# Reshaping a minibinder against an Ohr family peroxiredoxin

The target, an Ohr family peroxiredoxin from *Lysobacter gilvus*: MKESPKILFTGKTHTVVKGGEHGNVDLNLSSPNAPGRVIADVEPHPLAEQLFAGAWSACYITALGIAASKKKVKLPDDLSVDIQVDVAQSGAAWVLQAKFDIRMPGVPQDVAEKIAQIGHETCPYSKAVHGNVDVAVNVVTS

The starting 81-residue minibinder: SDDDDDDDMIKFFEKLLKKIAKFFGADEDKMVKLAVDFAEDLKNGKMTVSEVYKELKKITGDVAIALAVLGMAVLIKRISQ

The two are predicted to dock like this:
Amino acid sequence: MKESPKILFTGKTHTVVKGGEHGNVDLNLSSPNAPGRVIADVEPHPLAEQLFAGAWSACYITALGIAASKKKVKLPDDLSVDIQVDVAQSGAAWVLQAKFDIRMPGVPQDVAEKIAQIGHETCPYSKAVHGNVDVAVNVVTS
Amino acid sequence: SDDDDDDDMIKFFEKLLKKIAKFFGADEDKMVKLAVDFAEDLKNGKMTVSEVYKELKKITGDVAIALAVLGMAVLIKRISQ
Repeated sequence: MKESPKILFTGKTHTVVKGGEHGNVDLNLSSPNAPGRVIADVEPHPLAEQLFAGAWSACYITALGIAASKKKVKLPDDLSVDIQVDVAQSGAAWVLQAKFDIRMPGVPQDVAEKIAQIGHETCPYSKAVHGNVDVAVNVVTS
Repeated sequence: SDDDDDDDMIKFFEKLLKKIAKFFGADEDKMVKLAVDFAEDLKNGKMTVSEVYKELKKITGDVAIALAVLGMAVLIKRISQ
């Protein structure tokens, strides 16, 4: 009850790498009132949390590229990052929380997890929220 | 929503936008100014979110910066109502 935040709004993104350095951001917006809308059609929630998730995803996928390059690992062409950012209420306070689903097909699991970790150490969004926003990370290599 | 949290949120996103700009080698003050200017265009109905995003991609040449600026613009618009 008081121990868990009450989720009020959720922004989701799905980001893929397309032809290069920064990836192509494919935003899928979700909220209690308007699930599944694209950025061009977002109402009534043209939403800081959805845009935050999209910006975080684009920055993070760039940071993954940097991490992989430094480790001399080739990231798969079908790399994807899904971020869910929740705006929640914990008592009287408003808080954020995030869930990452990172898909690196064909990369050994331990290598993929290390690259994901370095990505969070590199990405300025991840560093800005560290110790302040609850971030759950799931890495899938199959 | 809590008014104190809104003020803290704006300061947080401004600092974050400057850090993002610096990370990608872009002008920090210019990116903040773009967010403020486009927030006004959104508030007045002169541009949609989609139009601002497309223009920001042209200006910045970077998806991550464009989305960071857009997010700040939308936040400013929300708070100024």

The target site was largely nonpolar. Helices contributed Ala48, Leu51, Phe52, Gly54, Ala55 and Cys59, along with Pro124, Tyr125, Ala128 and Val129, while strands supplied Phe9, Val87, Trp94, Val95 and Leu96. Its polar residues included Glu49, Gln89 and Asn132.

All structures and binding outcomes here were computed, and none was checked by experiment. Each design was made from the best so far, the incumbent, beginning with a binder that could not be placed reliably on the target.

## Design 1: F24L, A64S

Replacing F24L in helix 1 and A64S in helix 4 left predicted binding about the same. Ser64 lay against target Ala55 and Cys59, hydrogen bonding to Tyr125 and the Ala55 backbone, while binder Leu24 found no consistent partner. These contacts brought no clear gain, and the pair was dropped.

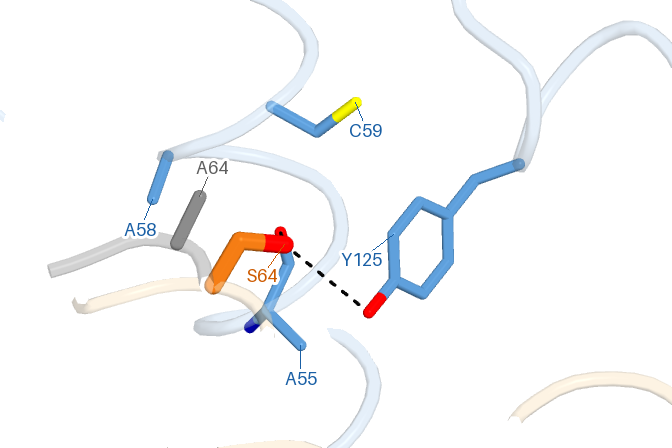
A64S, with the old side chain in gray, the new in orange, and target Ala55, Ala58, Cys59 and Tyr125 in blue. Dashes in these pictures mark polar contacts in a single prediction; only those that persist from model to model count as bonds in the text.

## Design 2: S1N, L16I

S1N at the amino terminus and L16I in helix 1 were predicted to make little difference to binding. These conservative replacements left the binder's position unresolved, and neither was kept.

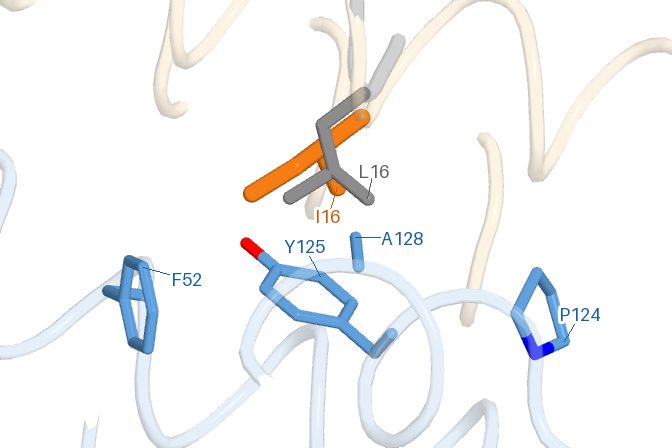
L16I with target Phe52, Pro124, Tyr125 and Ala128.

## Design 3: F23E, F24Y, A64I

With F23E, F24Y and A64I, predicted binding was essentially unchanged. Making helix 1 more polar and helix 4 bulkier yielded no dependable binding mode, so the starting design remained the incumbent.

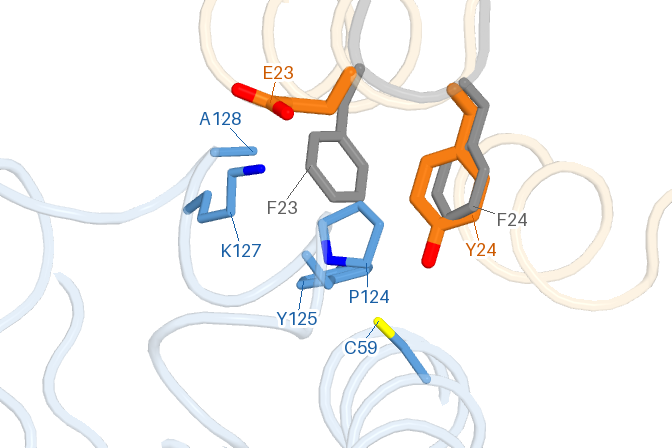
F23E and F24Y near target Cys59, Pro124 and Tyr125, with the old binder overlaid on the new pose.

## Design 4: F24H, D62Q, R78Q

F24H, D62Q and R78Q were predicted neither to stabilize nor to destabilize the complex appreciably. They put a polar ring in helix 1 and removed charges from a loop and helix 4. Placement stayed uncertain, and they were discarded.

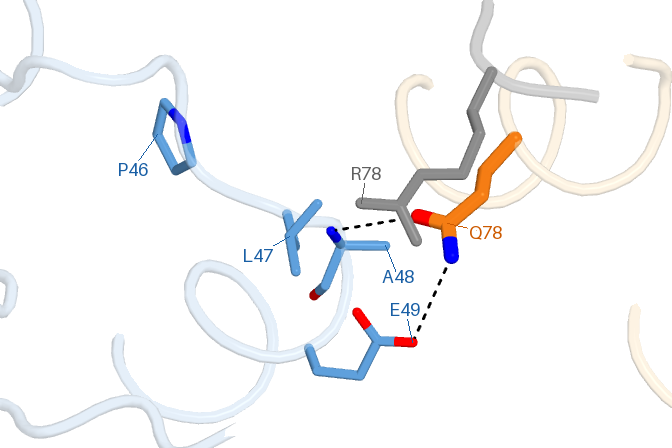
R78Q with target Pro46, Leu47, Ala48 and Glu49.

## Design 5: F13M, D62G

Predicted binding held level with F13M in helix 1 and D62G in a loop. The flexible Met13 reached target Phe52, while binder Gly62 made no lasting contact. The incumbent stood.

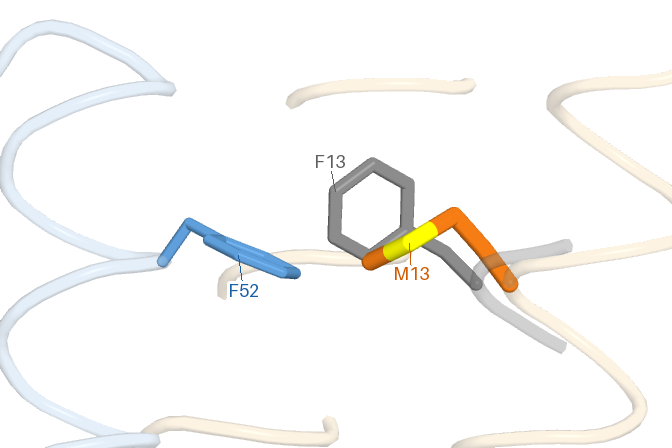
F13M with target Phe52.

## Design 6: F12Y, F23A, G71S

Together, F12Y, F23A and G71S were predicted to strengthen binding greatly, and this design became the incumbent. The binder now had a defined position. In helix 1, Tyr12 rested against target Val95 and Leu96 and hydrogen bonded to the backbones of Leu96 and Asn132, while Ala23 met target Pro124. In helix 4, Ser71 nestled against target Leu51 and Phe52 and bonded to the Ala48 backbone.

The new hydroxyls plausibly fixed the binder's register by satisfying backbone groups within a greasy surface, and alanine may have allowed a closer approach than phenylalanine. Their individual shares could not be separated.

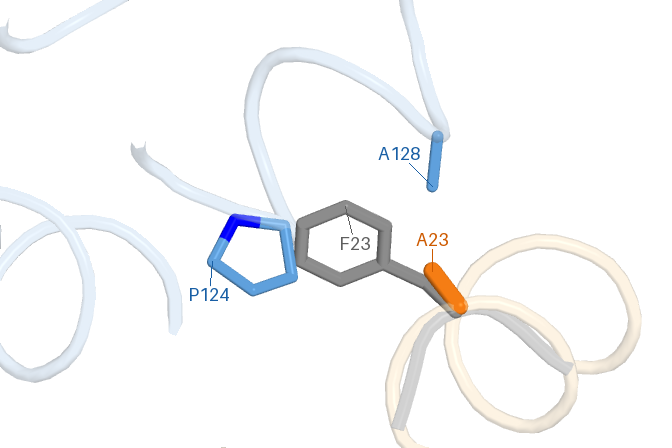
F23A near target Pro124 and Ala128, with the old binder overlaid on the new pose.

## Design 7: D5F, F24A

D5F and F24A, both in helix 1, were predicted to weaken binding sharply and were rejected. Phe5 lay against target Trp94, which Asp5 had only grazed, but Ala24 lost the hold Phe24 had on target Cys59, Pro124 and Tyr125. Binder Tyr12 also lost its bond to target Leu96, and binder Phe13 its contact with target Val87. Removing the ring at 24 probably cost more than the new ring supplied.

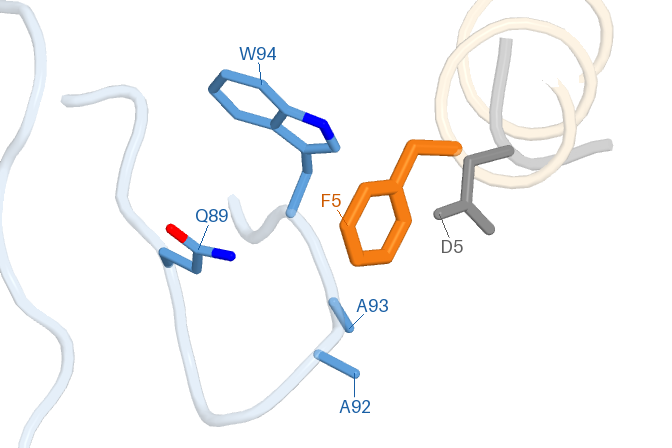
D5F near target Gln89 and Trp94, with the old binder overlaid on the new pose.

## Design 8: F24W, A64P, L67K

The combination F24W, A64P and L67K was predicted to destabilize the complex severely and was dropped. In the incumbent, Phe24 and Ala64 both touched target Cys59, and Leu67 covered target Gly54 and Ala55; the variant could not be placed reliably. An oversized ring, a proline disturbing helix 4 or a charge against a nonpolar patch could each have been responsible.

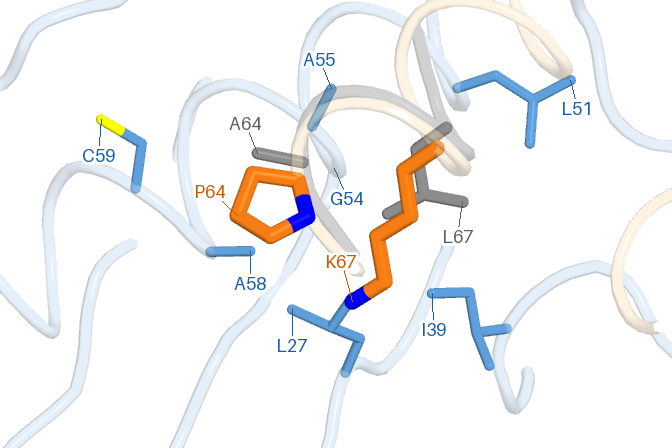
L67K and A64P overlaid on the earlier pose, near target Leu51, Gly54, Ala55 and Cys59.

## Design 9: Y12W, L67I

Y12W with L67I was predicted to impair binding greatly, leaving the incumbent in place. No defined binding mode survived. Tryptophan lacks the hydroxyl that suited Tyr12 to the target backbone, and isoleucine, branched nearer the main chain, may have fitted poorly over target Gly54 and Ala55.

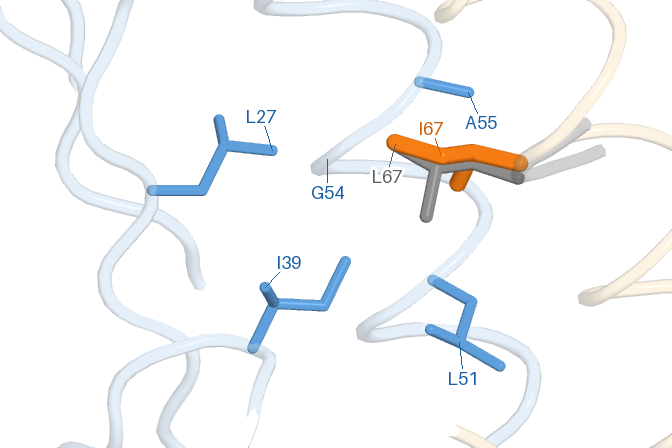
L67I with target Leu27, Ile39, Leu51, Gly54 and Ala55.

## Design 10: I20Y, V74T, R78H

Binding was predicted to weaken drastically with I20Y, V74T and R78H, and none was retained. Ile20 in helix 1 had sat among target Phe52, Tyr125 and Val129. In helix 4, Val74 had touched target Ala48 and Leu51, and Arg78 had leaned on target Phe9 while forming a salt bridge with Glu49. The variant's placement was uncertain, perhaps through crowding at 20, polarity at 74 or loss of the charge pair.

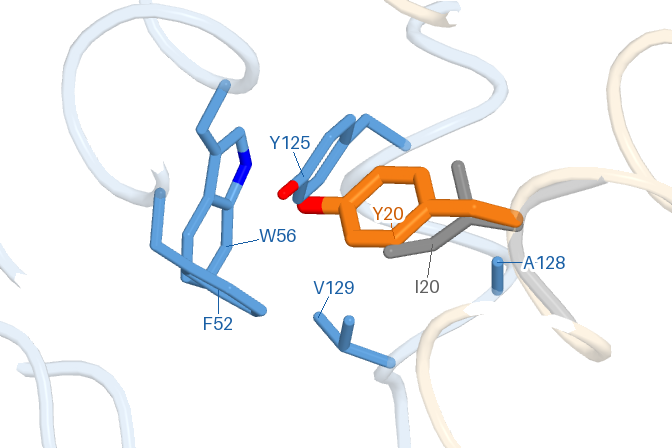
I20Y overlaid on the earlier pose, among target Phe52, Trp56, Tyr125, Ala128 and Val129.

## Design 11: D5E, M9L

D5E and M9L, early in helix 1, were predicted to improve binding and were carried forward. Where Asp5 had brushed target Gln89 and Trp94, Glu5 hydrogen bonded to Trp94 through its own backbone. Binder Leu9 kept methionine's contact with that ring. Glutamate's greater helix propensity or leucine's lower flexibility may have steadied this end of the helix.

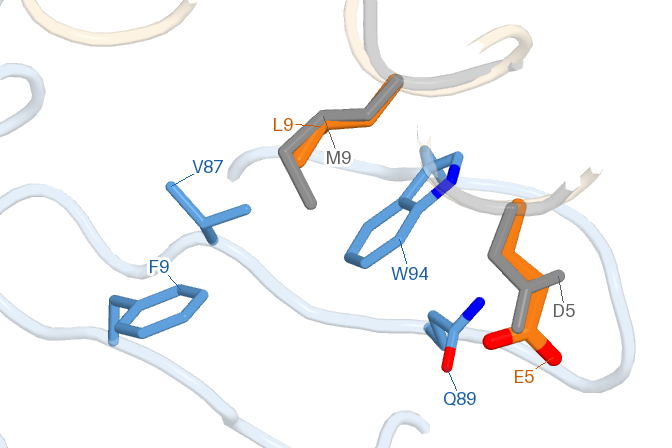
M9L and D5E with target Phe9, Val87, Gln89 and Trp94.

## Design 12: D8E, F24D

The helix 1 replacements D8E and F24D were predicted to impair binding severely and were discarded. Glu8, like Asp8, only skimmed target Trp94. Asp24 gave up target Cys59 and Tyr125 and scarcely reached Pro124, and binder Ile20 lost target Val129. As in design 7, the loss of the ring was the likely cause, here compounded by a carboxylate facing nonpolar surface.

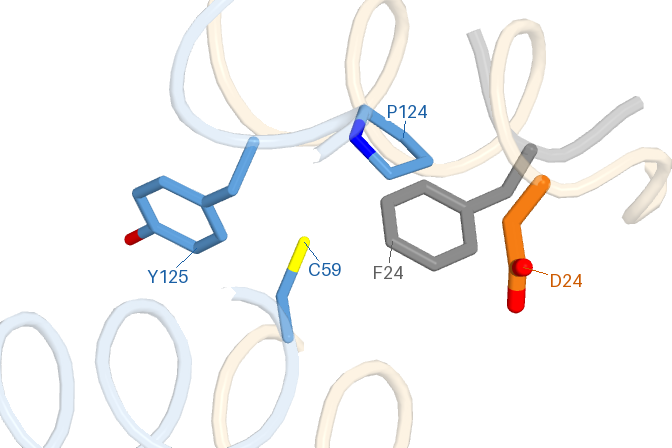
F24D with target Cys59, Pro124 and Tyr125.

## Design 13: D8S, F13M

D8S and F13M, also in helix 1, were predicted to stabilize the complex, giving a new incumbent. Ser8 turned a glancing contact with target Trp94 into a hydrogen bond, although the bond from binder Glu5 disappeared. Met13 kept target Phe52 and Leu96 but relinquished Val87. The serine bond was an attractive explanation, but methionine may have contributed; its neutral showing in design 5 came in a different background.

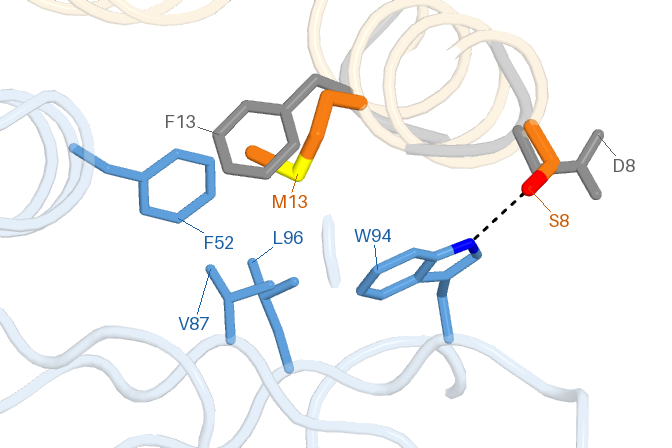
F13M and D8S with target Phe52, Val87, Trp94 and Leu96.

## Design 14: L17Y, S50K

L17Y in helix 1 and S50K in helix 3 left predicted binding much as it was, and were not adopted. Tyr17 reached target Phe52, whereas Leu17 had lacked a regular partner, and Lys50 lost serine's marginal touch on target Ala40. Both positions appeared peripheral.

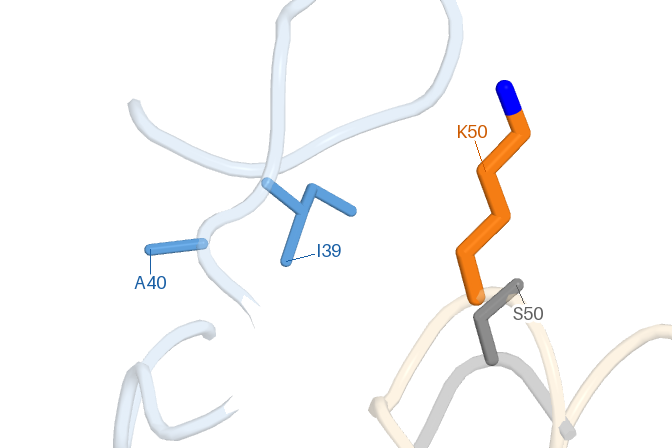
S50K with target Ile39 and Ala40.

## Design 15: L16I, V36K

No appreciable change in binding was predicted for L16I and V36K, so the incumbent stayed. Ile16 traded target Leu96 for Phe52 while keeping Asn132, apparently an even exchange of nonpolar contacts. Binder position 36, in helix 2, engaged the target with neither side chain.

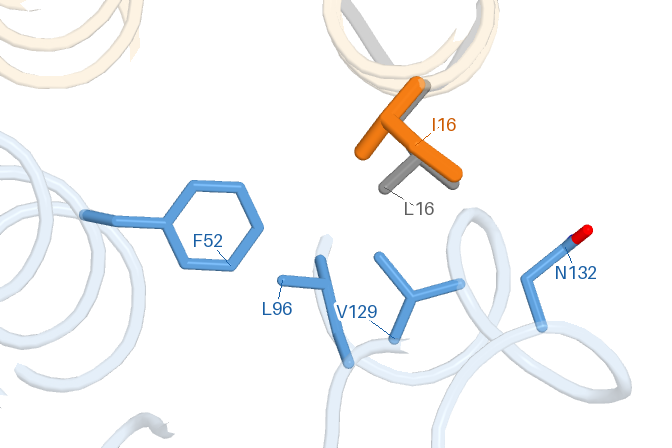
L16I with target Phe52, Leu96, Val129 and Asn132.

## Design 16: L17Y, K18R

Pairing L17Y with K18R in helix 1 was roughly neutral for predicted binding, and neither was kept. Tyr17 again met target Phe52, binder position 18 stayed out of the interface, and binder Ser71 gained a hydrogen bond to the Phe52 backbone. The contacts did not explain why these additions brought no benefit.

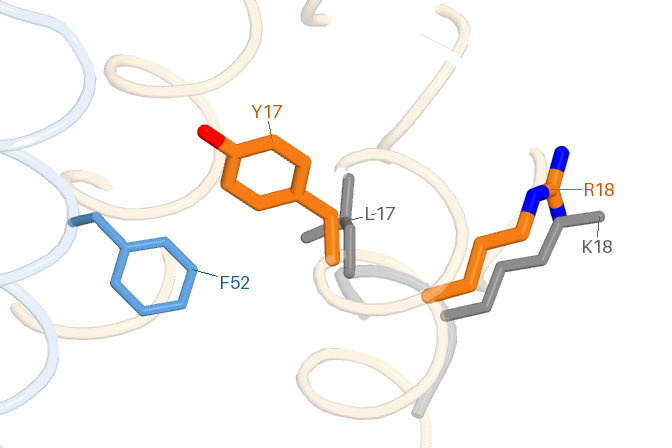
L17Y and K18R with target Phe52.

## Design 17: K11R, A68N

K11R and A68N were predicted to destabilize the complex greatly and were rejected. Binder position 11 remained unengaged. In helix 4, Ala68 had lightly touched target Ala55 and Tyr125, whereas Asn68 pressed against Tyr125. Binder Ser50 settled onto target Ala40, but binder Tyr12 lost its bond to target Asn132. This suggested that a larger, polar side chain in a tight space had shifted the binder.

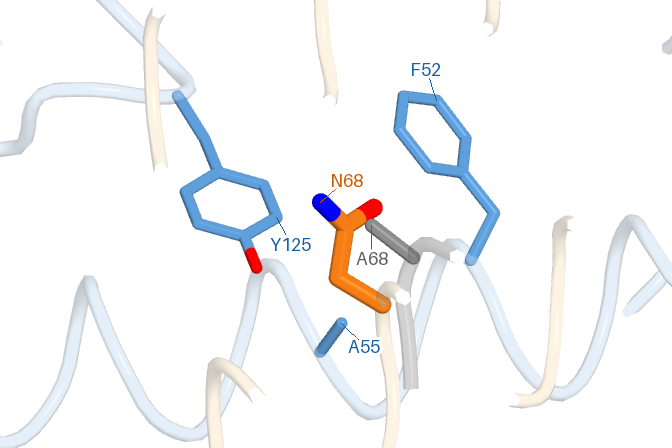
A68N with target Phe52, Ala55 and Tyr125.

## Design 18: Y12K, S71N

With Y12K and S71N, binding was predicted to weaken steeply, and the incumbent held. The binder no longer had a reliable position. Lysine probably could not reproduce tyrosine's ring contacts along target Trp94 to Leu96 or its backbone bonds, and asparagine may have been too large for serine's niche beside target Ala48, Leu51 and Phe52.

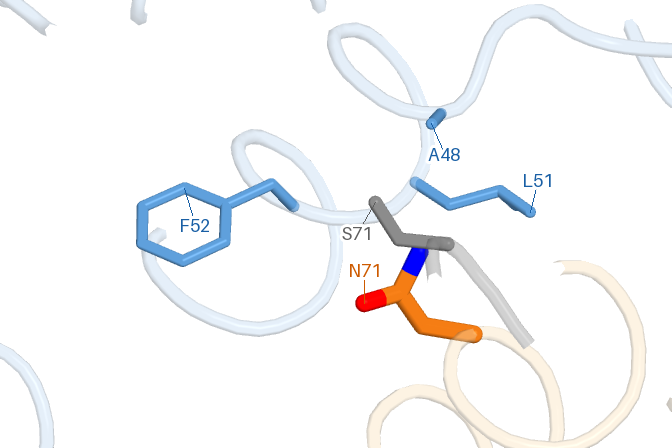
S71N with target Ala48, Leu51 and Phe52.

## Design 19: L67M, R78M

The helix 4 replacements L67M and R78M were predicted to impair binding heavily and were dropped. Met67 kept target Gly54 and Ala55 and added Leu27 and Leu51, but Met78 lost both the contact with target Phe9 and the salt bridge to Glu49. Losing arginine was the likelier cause, although neither replacement was tested alone.

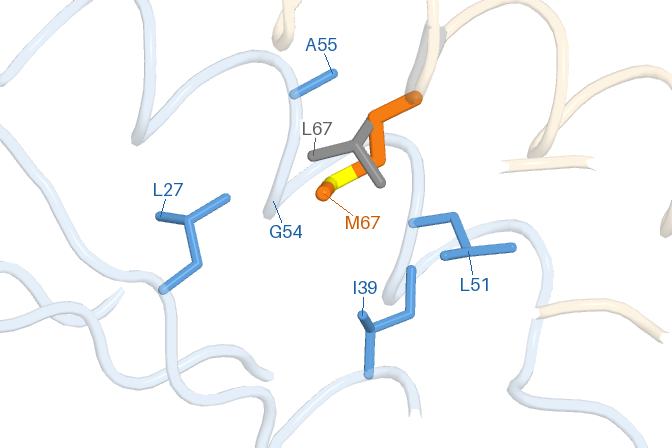
L67M with target Leu27, Ile39, Leu51, Gly54 and Ala55.

## What this target wants from a binder

Design 13 was the best overall, carrying D5E, D8S, M9L, F12Y, F13M, F23A and G71S. Its interface was modelled with confidence, and it was predicted to bind far more strongly than the starting design.

Its sequence: SDDDEDDSLIKYMEKLLKKIAKAFGADEDKMVKLAVDFAEDLKNGKMTVSEVYKELKKITGDVAIALAVLSMAVLIKRISQ

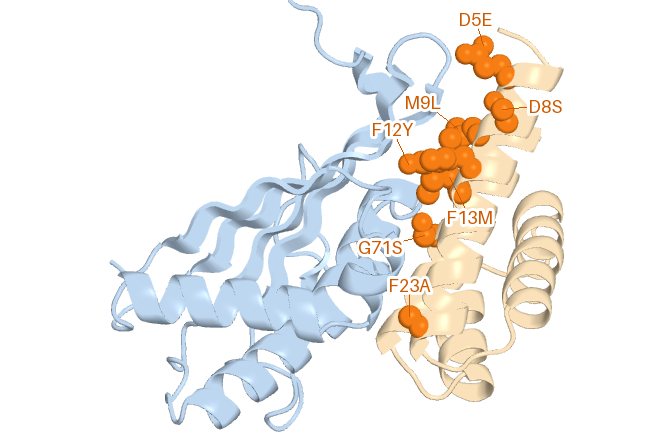
The final complex, with the target in pale blue, the binder in pale orange and side chains that differ from the start as orange spheres.

The predictions favored a nonpolar face on helices 1 and 4, punctuated by hydroxyls. In helix 1, that meant Glu5, a hydrogen-bonding Ser8 and Leu9 around target Trp94, and a tyrosine at 12 reaching the target backbone at Leu96 and Asn132. Nonpolar side chains at 13, 16 and 20 covered target Phe52, Leu96 and Val129, while a small residue at 23 and phenylalanine at 24 suited the surface around target Pro124.

In helix 4, they favored leucine at 67 over target Gly54 and Ala55, alanine at 68, and serine at 71 bonded to the target's Ala48 backbone. Aliphatic residues at 70, 74 and 75 covered target Ala48 and Leu51, and arginine at 78 paired with target Glu49. Val49 in helix 3 added contact with target His45 and Pro46.

Once this interface had formed, the predictions argued against replacing binder Tyr12, Phe24, Leu67 or Arg78, enlarging positions 20, 68 or 71, and introducing proline at 64 or polarity at 74. Each of these cautions was inferred from replacements made in combination.